How does a binder grip a surface that mixes greasy side chains, charges and exposed backbone? Each polar group it covers gives up water and needs a partner in return. That is the problem posed by this helix and neighboring strand of the signal recognition particle 19 kDa protein from a Thermoproteota archaeon. Nothing here is measured: both the structures and the effects on binding are computed.

The target sequence: MKVRDFIIIWPVYLEASLSRKEGRRVPLKIAIEKVKIEEIALAASQLNYKVEIIPDKAYPRCWWIKGCVKLYPKKEKKNDLLKKIAIRIKENRSKSILRHSFR

The starting nanobody, numbered sequentially rather than by an antibody scheme: QVQLQESGGGLVQPGGSLRLSCAASGSSFVLYEMGWYRQAPGKQREQVATIQLGGRGNYADSVKGRFTISRDNAKNTVYLQMNSLKPEDTAVYYCNAGMWINGGREGESWGQGTQVTVSS

The two are predicted to dock like this:
């Protein structure tokens, strides 16, 4: 696997409380409130990516939000993948709510 | 770091089934790649099955079609369903956990092991 054969996903890309100027890269309609790196990692793994966690890196303009993930291999455009990840996170959150409701 | 506790081992006849469980304590279970390994007397520890964060399993050739690895992130537990057991499956089975962080496998933990014996 080549070092450049990966995609980096930052939580700010998906965060509903941030503007596009602040770093969001998906439409607000599918953005995620208070997105967690764990949710991104799980969603990416469900989309058949190998996931590597980088816990201590800070996004330049949002230093209080720590971490990003590297996804292997790069097999699609980043923007297309970001939308799939966001949608998957919403699905995962909905399944968790339903699971609690129907124990 | 995570602590792992296996259970479910025992004595079973050839053709029988067992389900191993591995309970993990600690945070961030969803981030761990989990696996089952086994060691028979006089042999090196070998990988049996691994399961990625998203639930995709990988299996050693010797157990494909007979063993199924699964995970329940809500219960912080990994399972190994072992069907059609053979005498050569006799071993101590160990649970393993680790994360891919900064280009390396970190937070690696091993359980104490559970004995599986397949004998008439």

In the binder's CDR2, Gln52 grazes target Ser45 and Tyr49. Which way does Q52V move predicted binding? Upward. The pose shifts, Val52 rests against target Asn48, and binder Gly54 forms a backbone-to-backbone hydrogen bond with target Ser45. A shorter side chain may let the loop settle differently on the helix. Q52V is kept, and each trial starts from the best design so far.

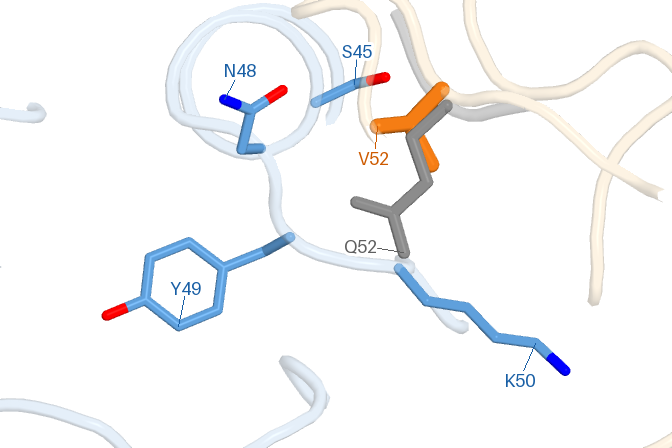
Q52V near target Ser45, Asn48 and Tyr49, with the old binder laid onto the new pose, the old side chain gray, the new one orange and target residues blue. Dashes in these pictures mark polar contacts in a single prediction; the discussion ignores those that don't recur across predictions.

Binder Leu31, in CDR1, lies against target Leu42, while CDR2's Arg56 hydrogen-bonds to target Asn48 and sits near the like-charged Lys75. True or false: L31W+R56N would boost predicted affinity? False; it falls sharply. No reliable pose emerges. Tryptophan may crowd the helix, or asparagine may fail to reach Asn48, but this trial cannot separate the two.

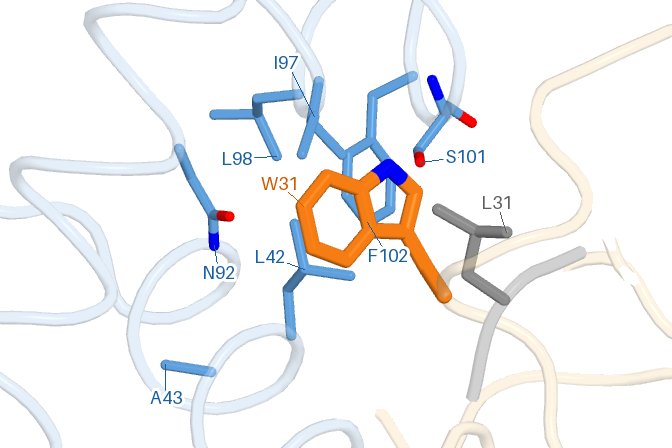
L31W near target Leu42, Leu98 and Phe102, with the variant laid onto the earlier pose.

Binder Ser28, in CDR1, touches target Ser101, and CDR3's Met99 brushes target Ile53. Is S28P+M99L predicted to be affinity-enhancing, affinity-reducing or neutral? Affinity-reducing. Neither new residue keeps a lasting contact. Proline may constrain CDR1, or leucine may alter the base of CDR3.

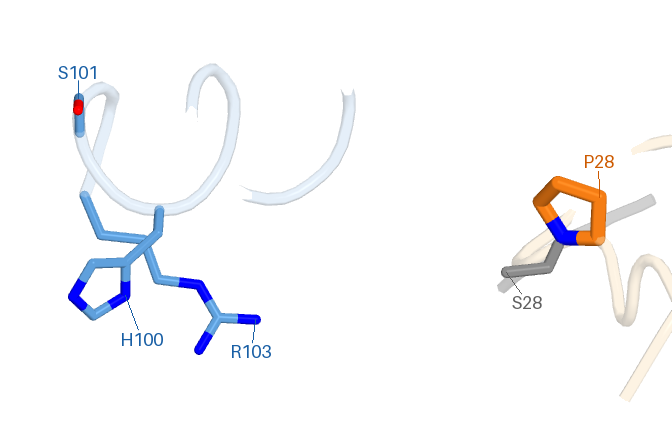
S28P with target His100, Ser101 and Arg103.

The backbone of binder Gly55, in CDR2, hydrogen-bonds to target Asn48. With G55S, is binding predicted to drop? Yes, steeply. The complex can no longer be modelled with confidence. Glycine allows backbone angles that other residues resist, and this turn probably needs them.

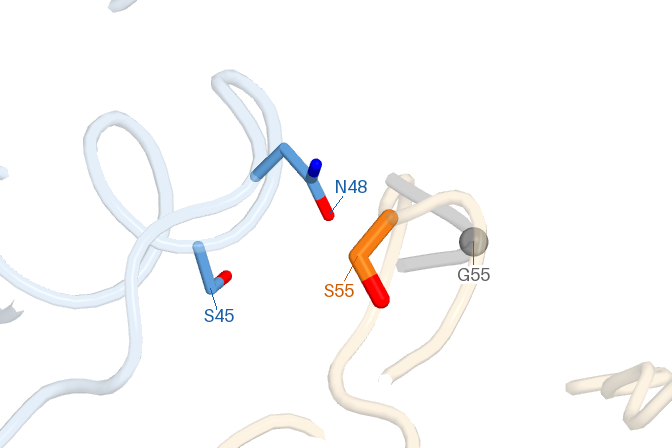
G55S with target Ser45 and Asn48.

Binder Trp100, in CDR3, leans on target Lys50 and Glu52 and pairs its backbone with target Ile53. In which direction, if any, does W100N shift predicted binding? It improves. Asn100 retains the Glu52 and Ile53 contacts and adds a hydrogen bond to the backbone of target Val51. The pose shifts, bringing binder Val30 onto target Glu38 and Leu42, and binder Leu31 onto Glu38. A small amide plausibly satisfies the strand's edge better than a bulky ring. W100N is carried forward.

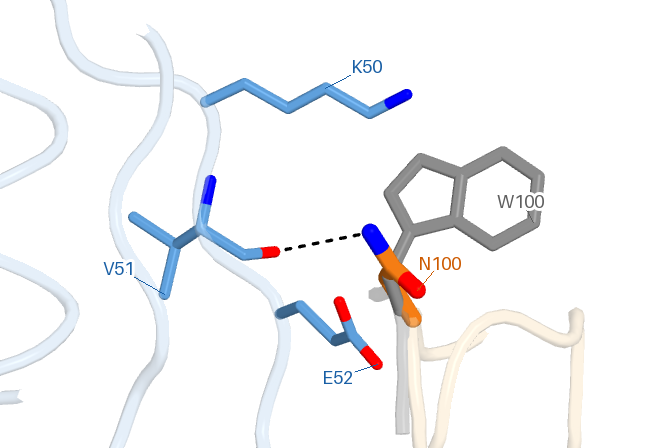
W100N with target Lys50, Val51 and Glu52.

Binder Asn100 now bonds to target Val51, and both it and Asn102 pair with the backbone of target Ile53. Is it true that N100R+N102V raises predicted affinity? No; it stays about level. The Ile53 pairing survives and Val102 meets target Ile54 and Lys70, but Arg100 loses the Val51 bond and approaches the positive Lys50. Gains and losses may cancel.

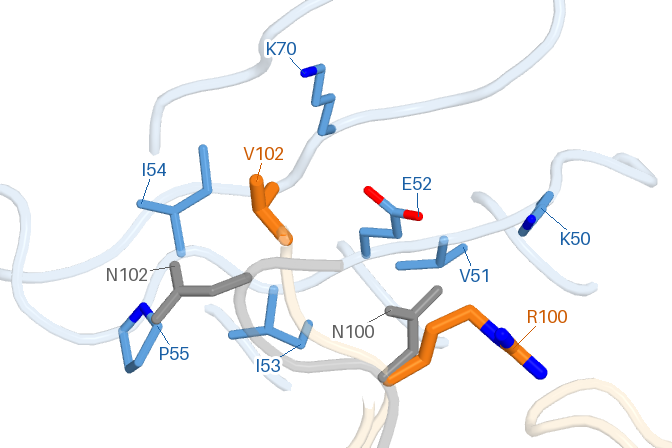
N100R+N102V along target Lys50 to Pro55, with Lys70.

Binder Ser28 now only skims target Glu38. Would the model class S28R as enhancing, reducing or neutral? Neutral. Arg28 forms a salt bridge with Glu38, but the attraction may do little more than repay the cost of shedding water.

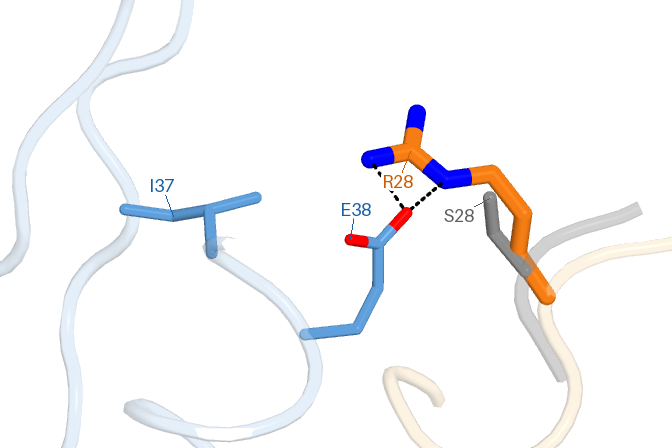
S28R with target Ile37 and Glu38.

In CDR3, binder Asn102 holds the backbone of target Ile53, while Gly107 has no persistent contact. Assume N102R+G107R is introduced: is binding predicted to drop? No, it is predicted to rise. Arg102 keeps the backbone bond and lies against target Ile54, and Arg107 just reaches target Pro55. Added positive charge may suit the nearby target Glu52 and Asp56, though no salt bridge appears and neither replacement can be credited alone. Both are kept.

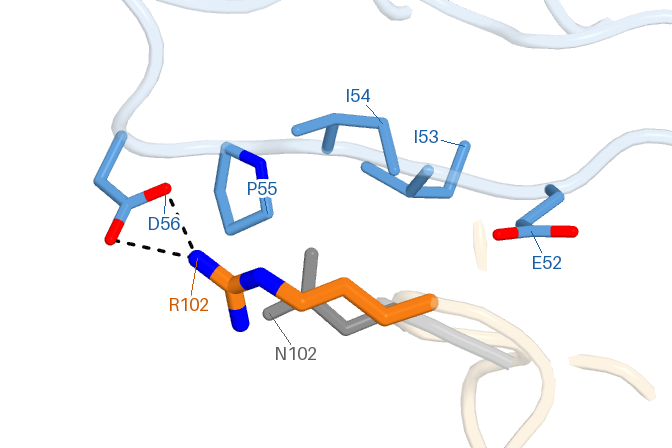
N102R beside target Glu52 to Asp56.

In this design binder Ser28 hydrogen-bonds to target Glu38, and CDR2's Asn58 stays clear of the target. What direction does predicted binding take with S28R+N58T? No clear change results. Arg28 makes its salt bridge, Thr58 finds no partner, and binder Arg102 slips off target Ile54. Trading one polar link for another probably gains little.

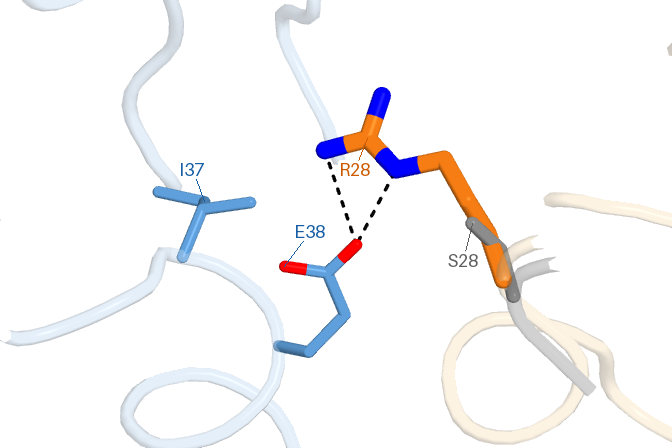
S28R and the neighboring target Ile37 and Glu38.

Take the same hydrogen bond between binder Ser28 and target Glu38. True or false: S28R by itself boosts predicted affinity? False; it holds roughly steady. Again the salt bridge forms and the Ile54 contact goes, which suggests that N58T was masking no benefit.

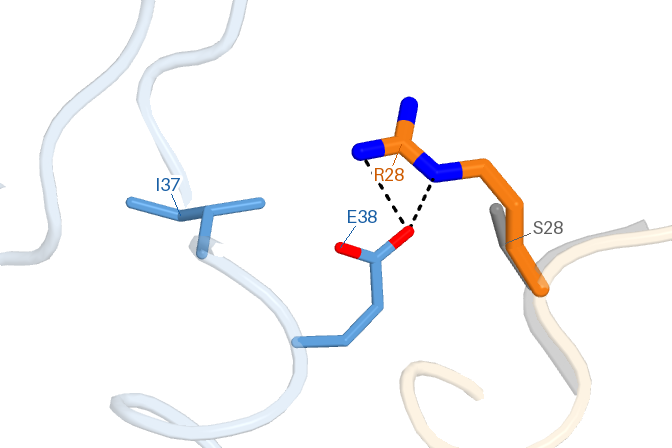
S28R shown against target Ile37 and Glu38.

Binder Leu31 rests on target Glu38. Should L31V be classed as enhancing, reducing or neutral for predicted affinity? Strongly reducing. The model finds no dependable pose. Valine is shorter and branches nearer the backbone, so leucine's reach and shape seem to matter. That would also fit the loss with tryptophan, although R56N accompanied it.

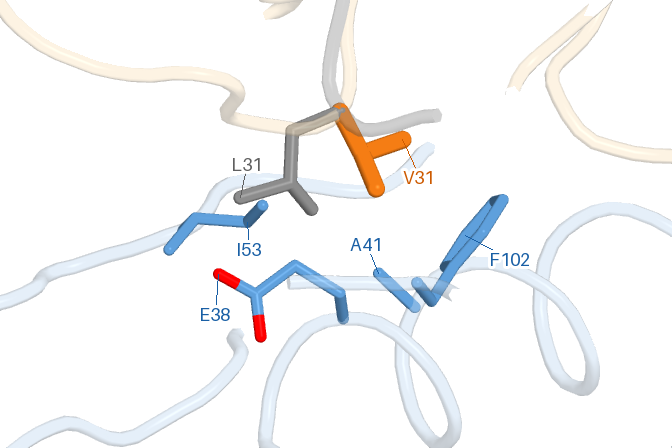
L31V with target Glu38, Ala41, Ile53 and Phe102.

Binder Arg102 contacts target Ile53 and Ile54, and Arg107 lightly touches target Pro55. Is binding predicted to fall under R102N+R107K? No, it should stay about level. Asn102 keeps only the backbone bond, and Lys107 makes no regular contact. Arginine at 102 thus looks dispensable, and the earlier gain may owe more to having a positive charge, or losing glycine, at 107.

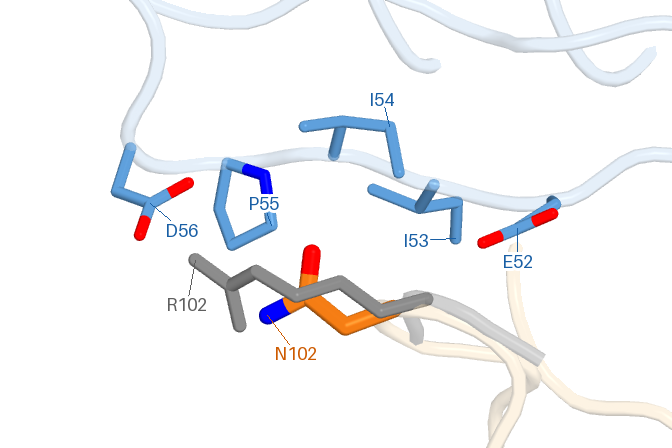
R102N beside target Glu52 to Asp56.

Binder Arg102 still pairs with target Ile53 and lies on Ile54. Does R102H send predicted binding up, down or neither way? Neither, to any clear degree. His102 preserves both contacts and adds a hydrogen bond to target Asp56. The backbone bond, shared by every residue tried here, probably matters more than the side chain.

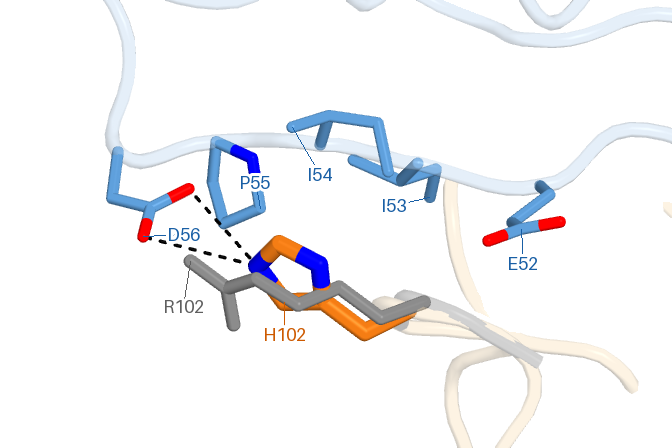
R102H with target Ile53, Ile54 and Asp56.

Binder Ile101 sits against target Pro55, between the two CDR3 residues that bond to target Ile53. I101P would boost predicted affinity: true or false? False; it drops heavily. No trustworthy pose remains. Proline lacks a backbone NH and restricts the chain, so it likely distorts the segment that pairs with the strand.

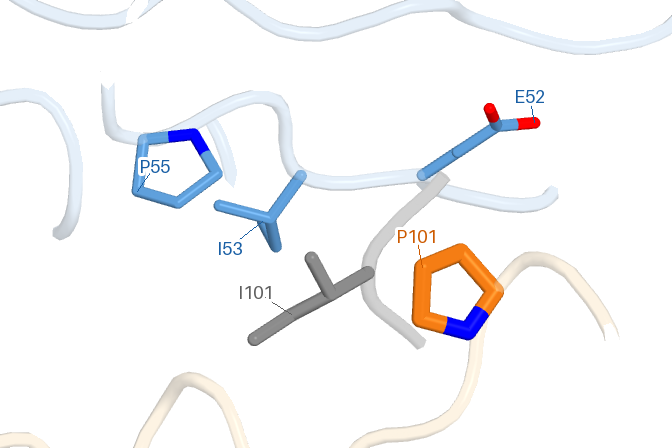
I101P near target Glu52, Ile53 and Pro55, with the variant laid onto the earlier pose.

Binder Gly54 hydrogen-bonds through its backbone to target Ser45. Is G54L expected to enhance affinity, reduce it or leave it alone? To reduce it greatly. The binder cannot be placed convincingly. Leucine may collide with the helix or disfavor the shape of the CDR2 turn.

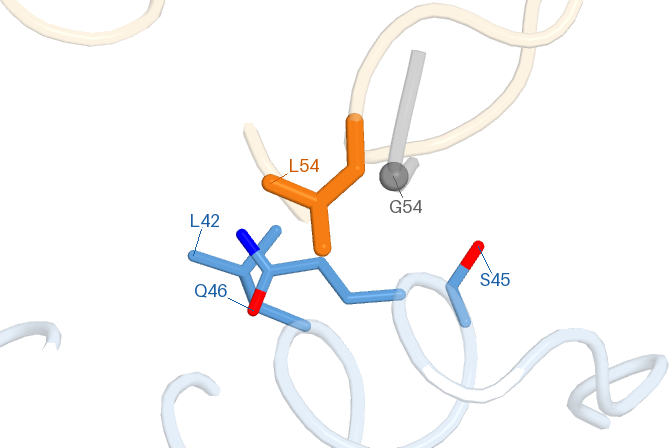
G54L near target Leu42, Ser45 and Gln46, with the variant laid onto the earlier pose.

Binder Ser28 bonds to target Glu38, while CDR3's Gly104 has no stable partner. Given S28R+G104R, is binding predicted to drop? No, it is predicted to rise. Arg28 bridges to Glu38, and Arg104 stays free of the target. Since S28R alone changed little in this same design, the gain seems to require G104R, alone or in combination. The contacts do not explain it, though charge or loop stiffness might. Both replacements are kept.

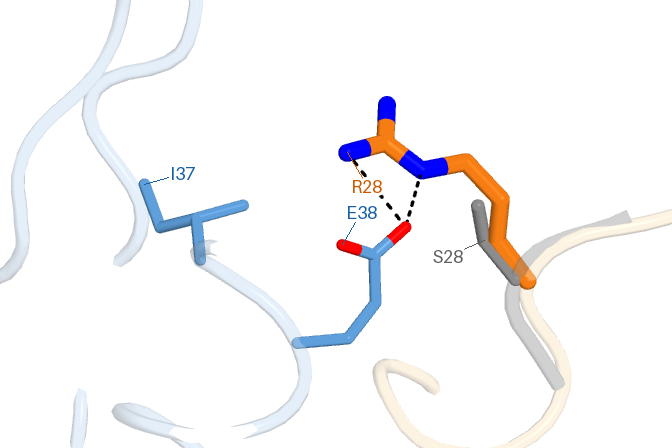
S28R next to target Ile37 and Glu38.

The best design overall carries S28R+Q52V+W100N+N102R+G104R+G107R. It is predicted to bind far better than the start, with a confidently modelled interface.

Its sequence: QVQLQESGGGLVQPGGSLRLSCAASGSRFVLYEMGWYRQAPGKQREQVATIVLGGRGNYADSVKGRFTISRDNAKNTVYLQMNSLKPEDTAVYYCNAGMNIRGRRERESWGQGTQVTVSS

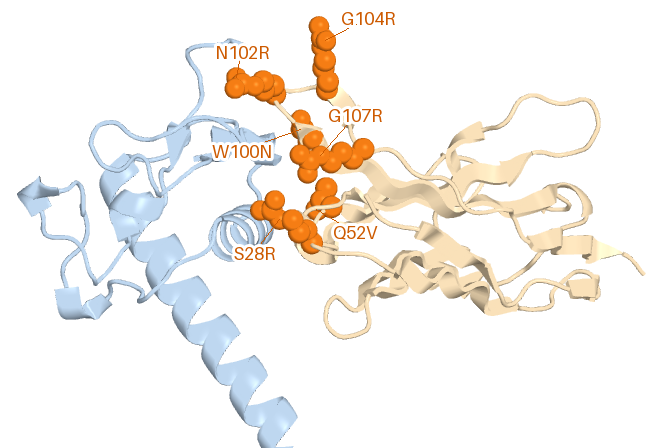
The whole final complex, with the target pale blue, the binder pale orange and side chains that differ from the start as orange spheres.

What, then, does this target want? Along its strand, the predictions favor backbone pairing from binder positions 100 and 102 to target Ile53, and from Gly103 to target Glu52. They prefer asparagine to tryptophan at binder 100, where it can bond to target Val51, and keep isoleucine at 101 against target Pro55. Position 102 accepts varied side chains. Positive residues at 104 and 107 accompany gains, though neither was tested alone.

Along the helix, the favored binder sets Val30, Leu31 and Leu53 against target Glu38, Leu42 and Ala41. It has valine at 52, glycines at 54 and 55 near target Ser45 and Asn48, and Arg56 bonded to Asn48. A salt bridge from binder 28 to target Glu38 is tolerated but brings no clear gain alone. The predictions argue against adding side chains at either CDR2 glycine, putting proline at 101, or shortening Leu31, and less certainly against enlarging it.